Mutations in a minibinder against an HPt domain-containing protein

The surface covered by the binder was a largely helical face of an HPt domain-containing protein, taking in one short loop and a mixture of nonpolar, polar and charged side chains. The binder was a helical miniprotein of 77 residues.

Target sequence: MDYKYINTEYLDSVSGGDNEIFIEIVTLFREQVAEFHNEMLSLFTRMDYYNLGLLAHKAKSSVAIMGMNDLAVMLKTFELQAREGNEIEKYESYISRFRNDTEEALKELDDLISNIKKKG

Starting binder sequence: SMLKKIAKRFYRKTARDLIEVAGEEKAAEAIAKLKAKAEEVIAELSEDDDDIEEGVEKILELKAVYNELDKELKAAQ

Every structure and binding outcome here was predicted by computer, and none was measured. Each trial made one mutation in the incumbent, the best design so far. The first incumbent was the starting binder, which could not be placed on the target with any confidence.

1. The predicted effect of Ile6 to Tyr on target engagement was negligible. The mutation put an aromatic ring with a hydroxyl in place of a branched aliphatic side chain in the binder's first helix. Neither version had a dependable placement, so no contacts could be assigned, and Ile6 stayed.

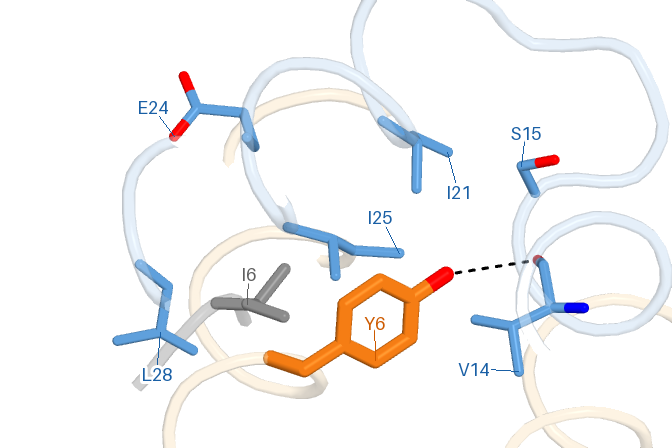
Binder Ile6 to Tyr, with the old side chain in gray, the new one in orange, and target residues including Val14, Ile21, Ile25 and Leu28 in blue. In every panel, a dashed line is a polar contact in that particular model; the description keeps to bonds found in a majority of the models.

2. Ile6 to Arg gave a worse binder in the prediction. The same first-helix position now carried a long, positively charged side chain. With both poses uncertain, no particular contact accounted for the loss, though the tolerance of tyrosine suggested that charge was more of a problem than size. The mutation was dropped.

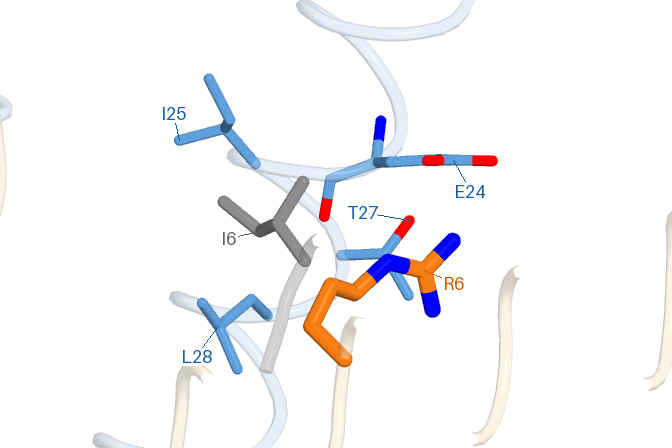
Binder Ile6 to Arg, shown with target Glu24, Ile25, Thr27 and Leu28.

3. The binder bearing Leu60 to Tyr was predicted to engage the target about as tightly as the incumbent. Tyrosine offered a broader face and a possible hydrogen bond on the third helix, but the docking remained unresolved and no partner could be identified for either. Leu60 was kept.

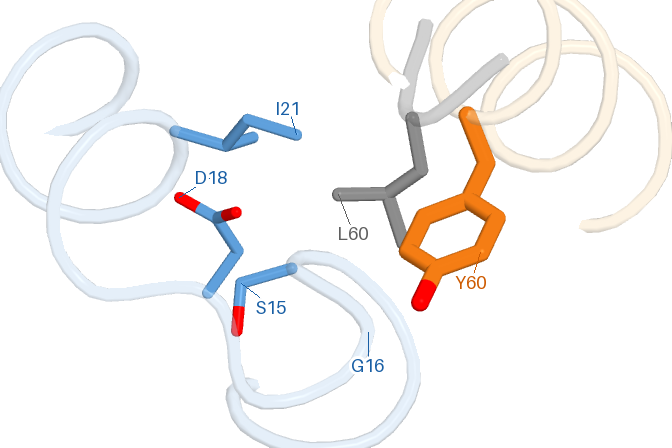
Binder Leu60 to Tyr, with target Ser15, Gly16, Asp18 and Ile21.

4. With Val56 to Leu, computed engagement was comparable to the incumbent's. Leucine is one carbon larger and generally suits a helix better than the beta-branched valine. This conservative change in the third helix left the binder's position as uncertain as before, and it was not carried forward.

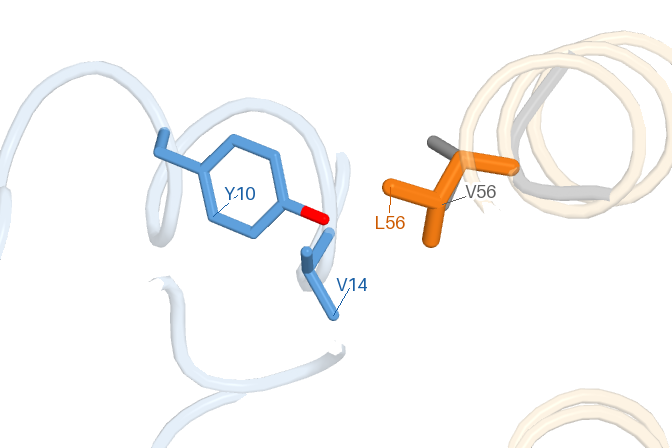
Binder Val56 to Leu beside target Tyr10 and Val14, with the old binder superposed on the new pose.

5. Met2 to Ser made no real change in predicted binding. Near the start of the first helix, a long, flexible, nonpolar side chain gave way to a small polar one. Without a trustworthy interface, there was no telling whether any packing had been lost. Met2 remained.

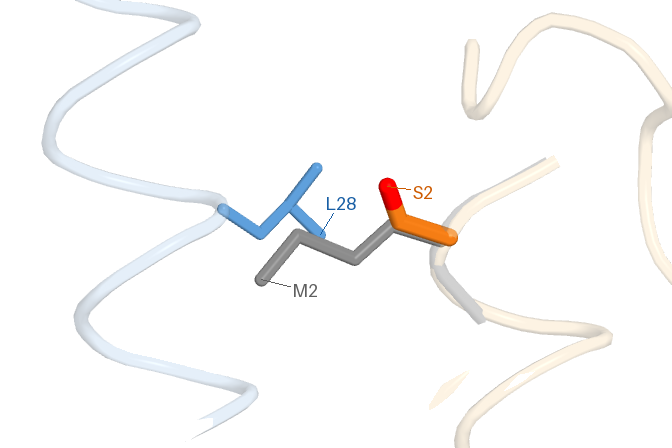
Binder Met2 to Ser and target Leu28, with the old binder overlaid on the new pose.

6. The binder bearing Lys4 to Arg was expected to hold the target about as tightly as the incumbent. This first-helix mutation preserved the positive charge while spreading it over a guanidinium group. Neither residue had a reliable target partner, and the lysine was retained.

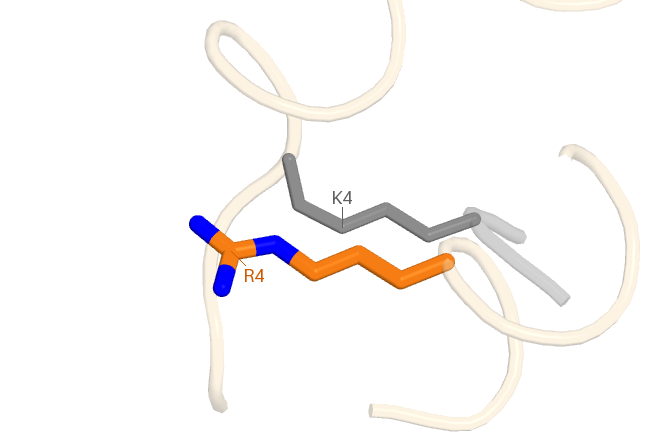
Binder Lys4 to Arg, with no target residue near enough to be drawn.

7. Lys5 to Leu left modelled engagement level with the incumbent's. It removed a charge from the first helix and added nonpolar surface, which generally helps only when there is something to bury it against. No convincing arrangement of the two proteins emerged, and Lys5 stayed.

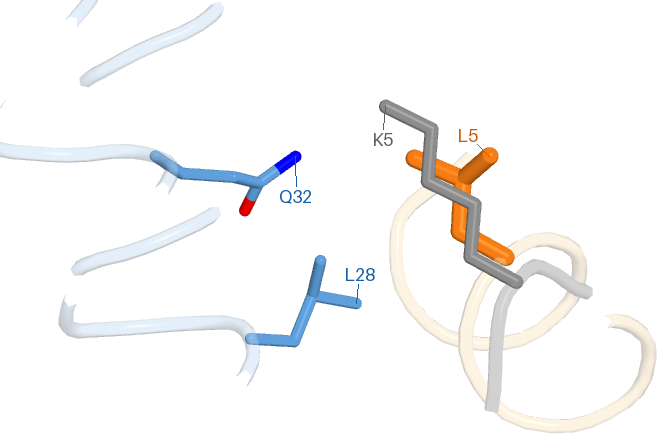
Binder Lys5 to Leu, shown with target Leu28 and Gln32.

8. Leu60 to Phe brought no appreciable change in computed binding. Like tyrosine, phenylalanine put a ring at this third-helix position, and again the pose was unsettled. The two trials suggested that an aromatic group here, with or without a hydroxyl, offered the starting binder little. The leucine was kept.

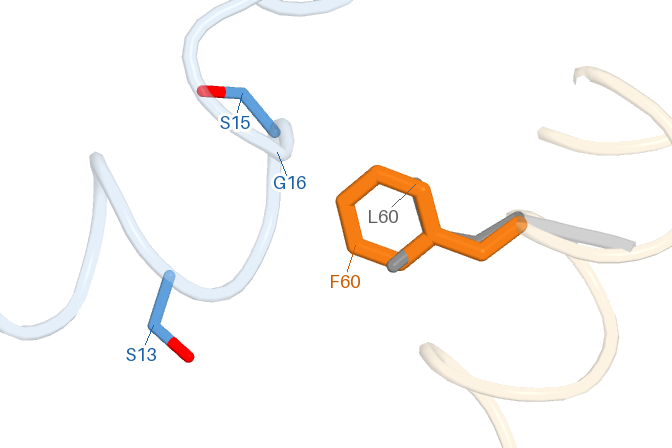
Binder Leu60 to Phe with target Ser13, Ser15 and Gly16, the old binder superposed on the new pose.

9. The binder bearing Met2 to His was predicted to engage about as tightly as the incumbent. A polar imidazole ring replaced the pliable thioether at the beginning of the first helix. Its contacts were no better defined than those of methionine, and the mutation was set aside.

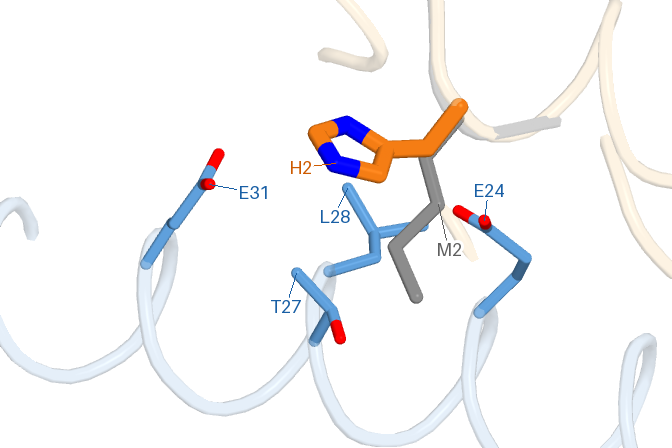
Binder Met2 to His with target Glu24, Thr27, Leu28 and Glu31, the old binder overlaid on the new pose.

10. The effect of Met2 to Gln on predicted engagement was minimal. Glutamine has roughly the reach of methionine but ends in an amide, so this trial mainly changed the polarity of the position. The binder still lacked a credible placement, and the incumbent stood.

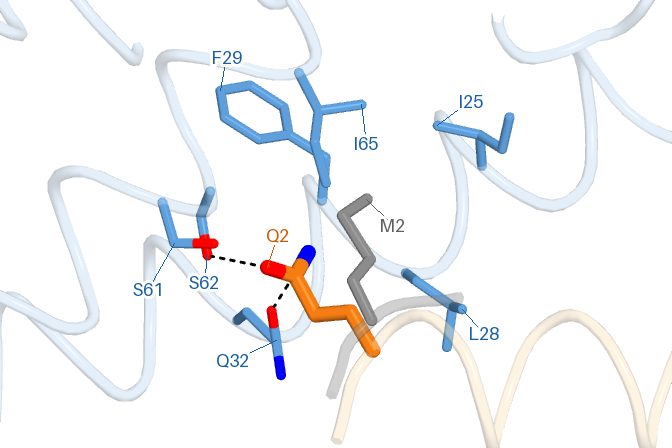
Binder Met2 to Gln, with target residues including Leu28, Phe29, Gln32 and Ile65.

11. Ile6 to Lys produced a binder predicted to be worse, and it was discarded. The poses were too doubtful to supply a structural explanation. Still, both basic residues tried at this first-helix position had lost ground while tyrosine had not, which strengthened the inference that positive charge was unwelcome there.

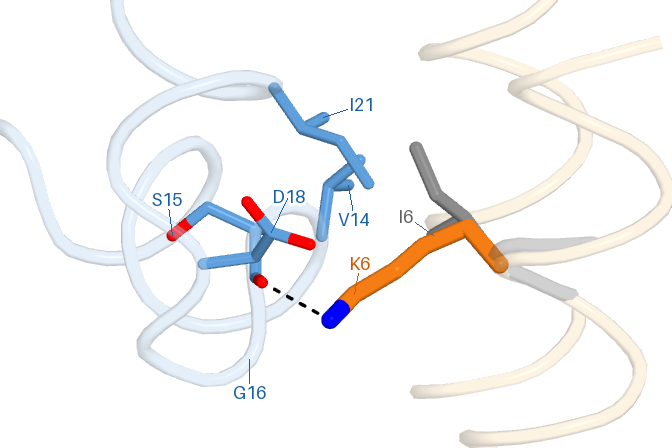
Binder Ile6 to Lys with target residues including Val14, Asp18 and Ile21, the old binder superposed on the new pose.

12. The binder bearing Tyr66 to Phe was computed to engage the target much as the incumbent did. The mutation removed only the hydroxyl from a ring on the third helix. No interface role could be established for either side chain, and Tyr66 was left in place.

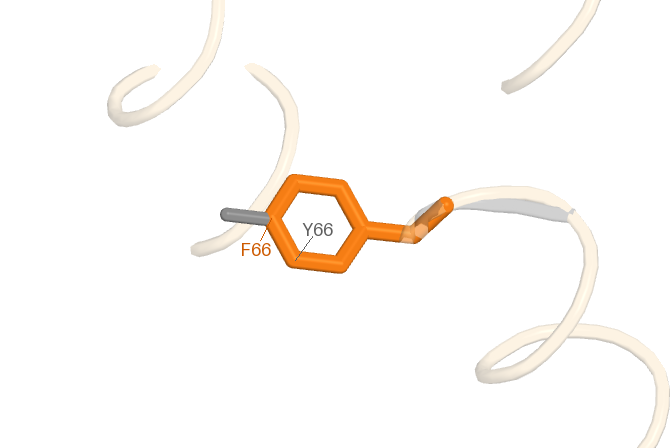
Binder Tyr66 to Phe, with the old binder overlaid on the new pose and no target residue close enough to draw.

13. After Met2 to Thr, expected engagement was comparable to the incumbent's, and methionine stayed. Small, beta-branched threonine thus behaved like serine, histidine and glutamine at this end of the first helix. Since none of these variants docked convincingly, their similarity said little about what the position would need in a formed interface.

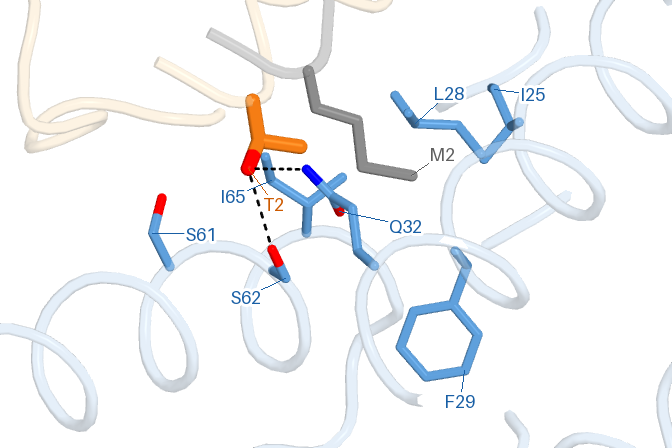
Binder Met2 to Thr, with target residues including Ile25, Leu28, Phe29 and Ser62.

14. Lys63 to Ile made a far better binder in the prediction. With lysine at this third-helix position there had been no reliable pose. With isoleucine there was one, and the new side chain rested against target Val14 and Gly16, where a helix runs into the loop. A valine and a glycine offer a nonpolar side chain and an accessible stretch of backbone, but no countercharge. Isoleucine could plausibly cover that surface without the cost of stripping water from a lysine's amino group. This variant became the incumbent.

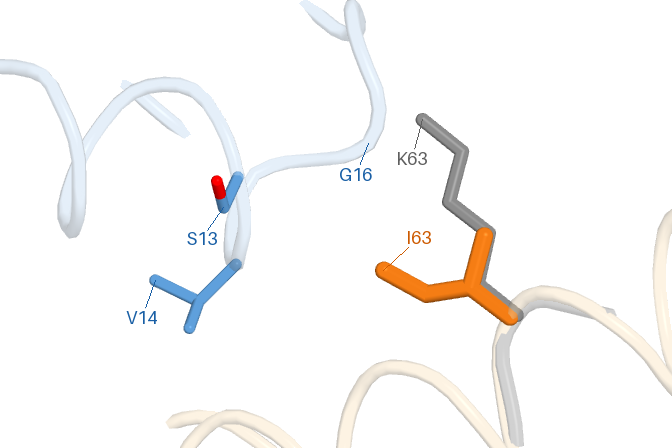
Binder Lys63 to Ile with target Ser13, Val14 and Gly16, the old binder superposed on the new pose.

15. The binder bearing Leu3 to Phe was predicted to engage about as tightly as the new incumbent. Leucine in the first helix had leaned on target Ile65, and phenylalanine did the same. Elsewhere, binder Arg9 gained packing against target Leu28, and binder Ile52 against target Ala64, but these additions brought no clear benefit. Leucine apparently already supplied the nonpolar contact useful at this position, and it was retained.

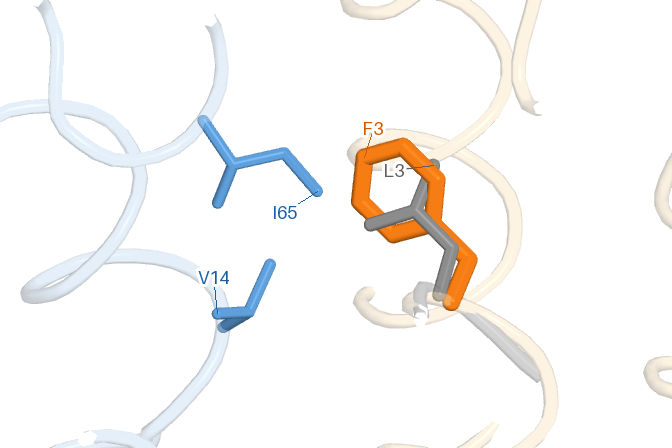
Binder Leu3 to Phe, shown with target Val14 and Ile65.

16. With Thr14 to Lys, predicted engagement improved relative to the incumbent. The threonine, on the binder's first helix, had made no consistent contact with the target. Lysine reached Asp18 in the target's loop, lying against it and forming a salt bridge. The likely explanation was length and charge together, since a long, flexible side chain could carry a positive group to a carboxylate that threonine had left alone. Lys14 was carried forward with Ile63.

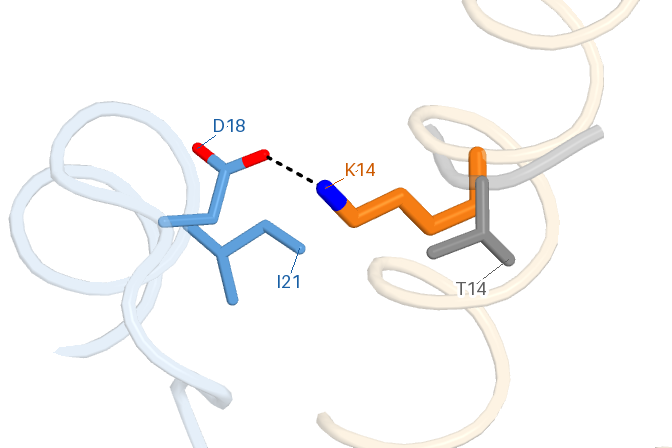
Binder Thr14 to Lys, with target Asp18 and Ile21.

17. Arg9 to Ile yielded a better predicted binder. The first-helix arginine had only grazed target Glu24 and Leu28, whereas isoleucine settled against target Ile21 and Glu24. Binder Lys14 also picked up a contact with target Ile21. Arginine near a glutamate might have looked attractive, but the pair had shown no salt bridge, and covering the nonpolar Ile21 was probably worth more than that loose association. Ile9 joined Lys14 and Ile63 in the incumbent.

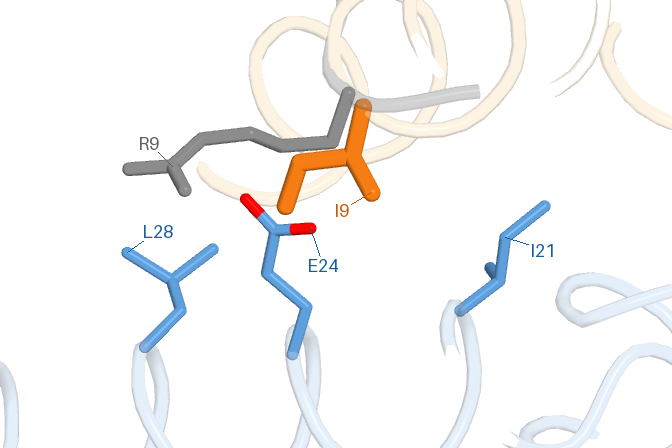
Binder Arg9 to Ile, shown with target Ile21, Glu24 and Leu28.

18. The binder bearing Ile59 to Asn was modelled as engaging about as tightly as the incumbent. Both side chains, on the third helix, lay against target Val14, although the variant lost the salt bridge between binder Arg16 and target Glu20. An amide against a valine and a missing ion pair might both have been costly, so the contacts did not explain the even result. Ile59 stayed.

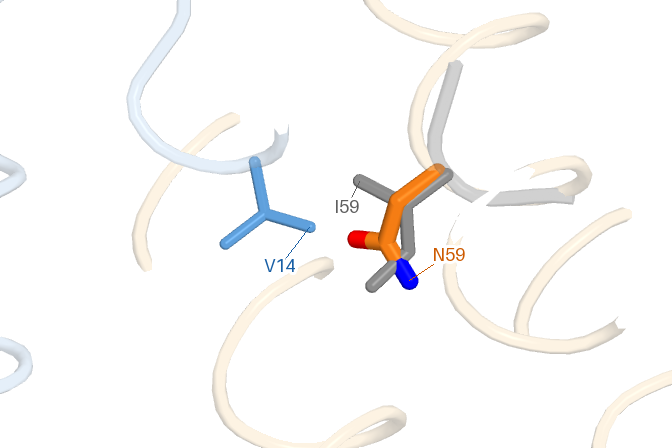
Binder Ile59 to Asn beside target Val14.

The best design overall combined Lys63 to Ile, Thr14 to Lys and Arg9 to Ile. Its predicted binding was far better than that of the starting binder, and its interface was modelled with confidence.

Final binder sequence: SMLKKIAKIFYRKKARDLIEVAGEEKAAEAIAKLKAKAEEVIAELSEDDDDIEEGVEKILELIAVYNELDKELKAAQ

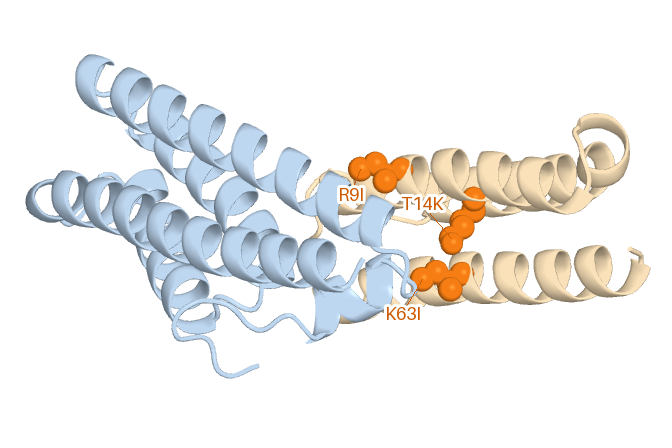
The whole final complex, with the target in pale blue, the binder in pale orange, and the side chains that differ from the start as orange spheres.

Taken together, the predictions favored a nonpolar interface built from the binder's first and third helices, with charge at its edge. On the third helix, the largest gain came from isoleucine in place of lysine at position 63, against target Val14 and Gly16. Binder Val56 and Ile59 also covered target Val14, although position 59 tolerated asparagine. Binder Ile52 lay against target Tyr10, Ser61 and Ile65, and binder Leu60 against target Ser13.

On the first helix, the predictions favored isoleucine over arginine at position 9, which shared target Ile21 with binder Phe10. They also favored an uncharged, hydrophobic residue at position 6, where isoleucine met target Val14, Ile25 and Ile65. Either leucine or phenylalanine served at position 3. Binder Met2 nestled among target Leu28, Phe29, Gln32, Ser62 and Ile65, but it had been varied only before the pose was defined, so its preferences remained open, as did those of positions 5, 56 and 60.

Around this core, the favored design met the target's acidic edge with long basic side chains: binder Lys13 paired with target Asp18 and Glu20, Lys14 with Asp18, and Arg16 with Glu20. Binder Asp17 sat near the like-charged target Asp18, a possible liability that went untested. Binder Asp48 and Asp50 hydrogen-bonded to target His57, and binder Glu53 to target Tyr10, though these too were never varied. The predictions thus favored positive charge where it could pair with a target carboxylate, as at binder position 14, and argued against it at positions 6, 9 and 63, which faced largely nonpolar surface.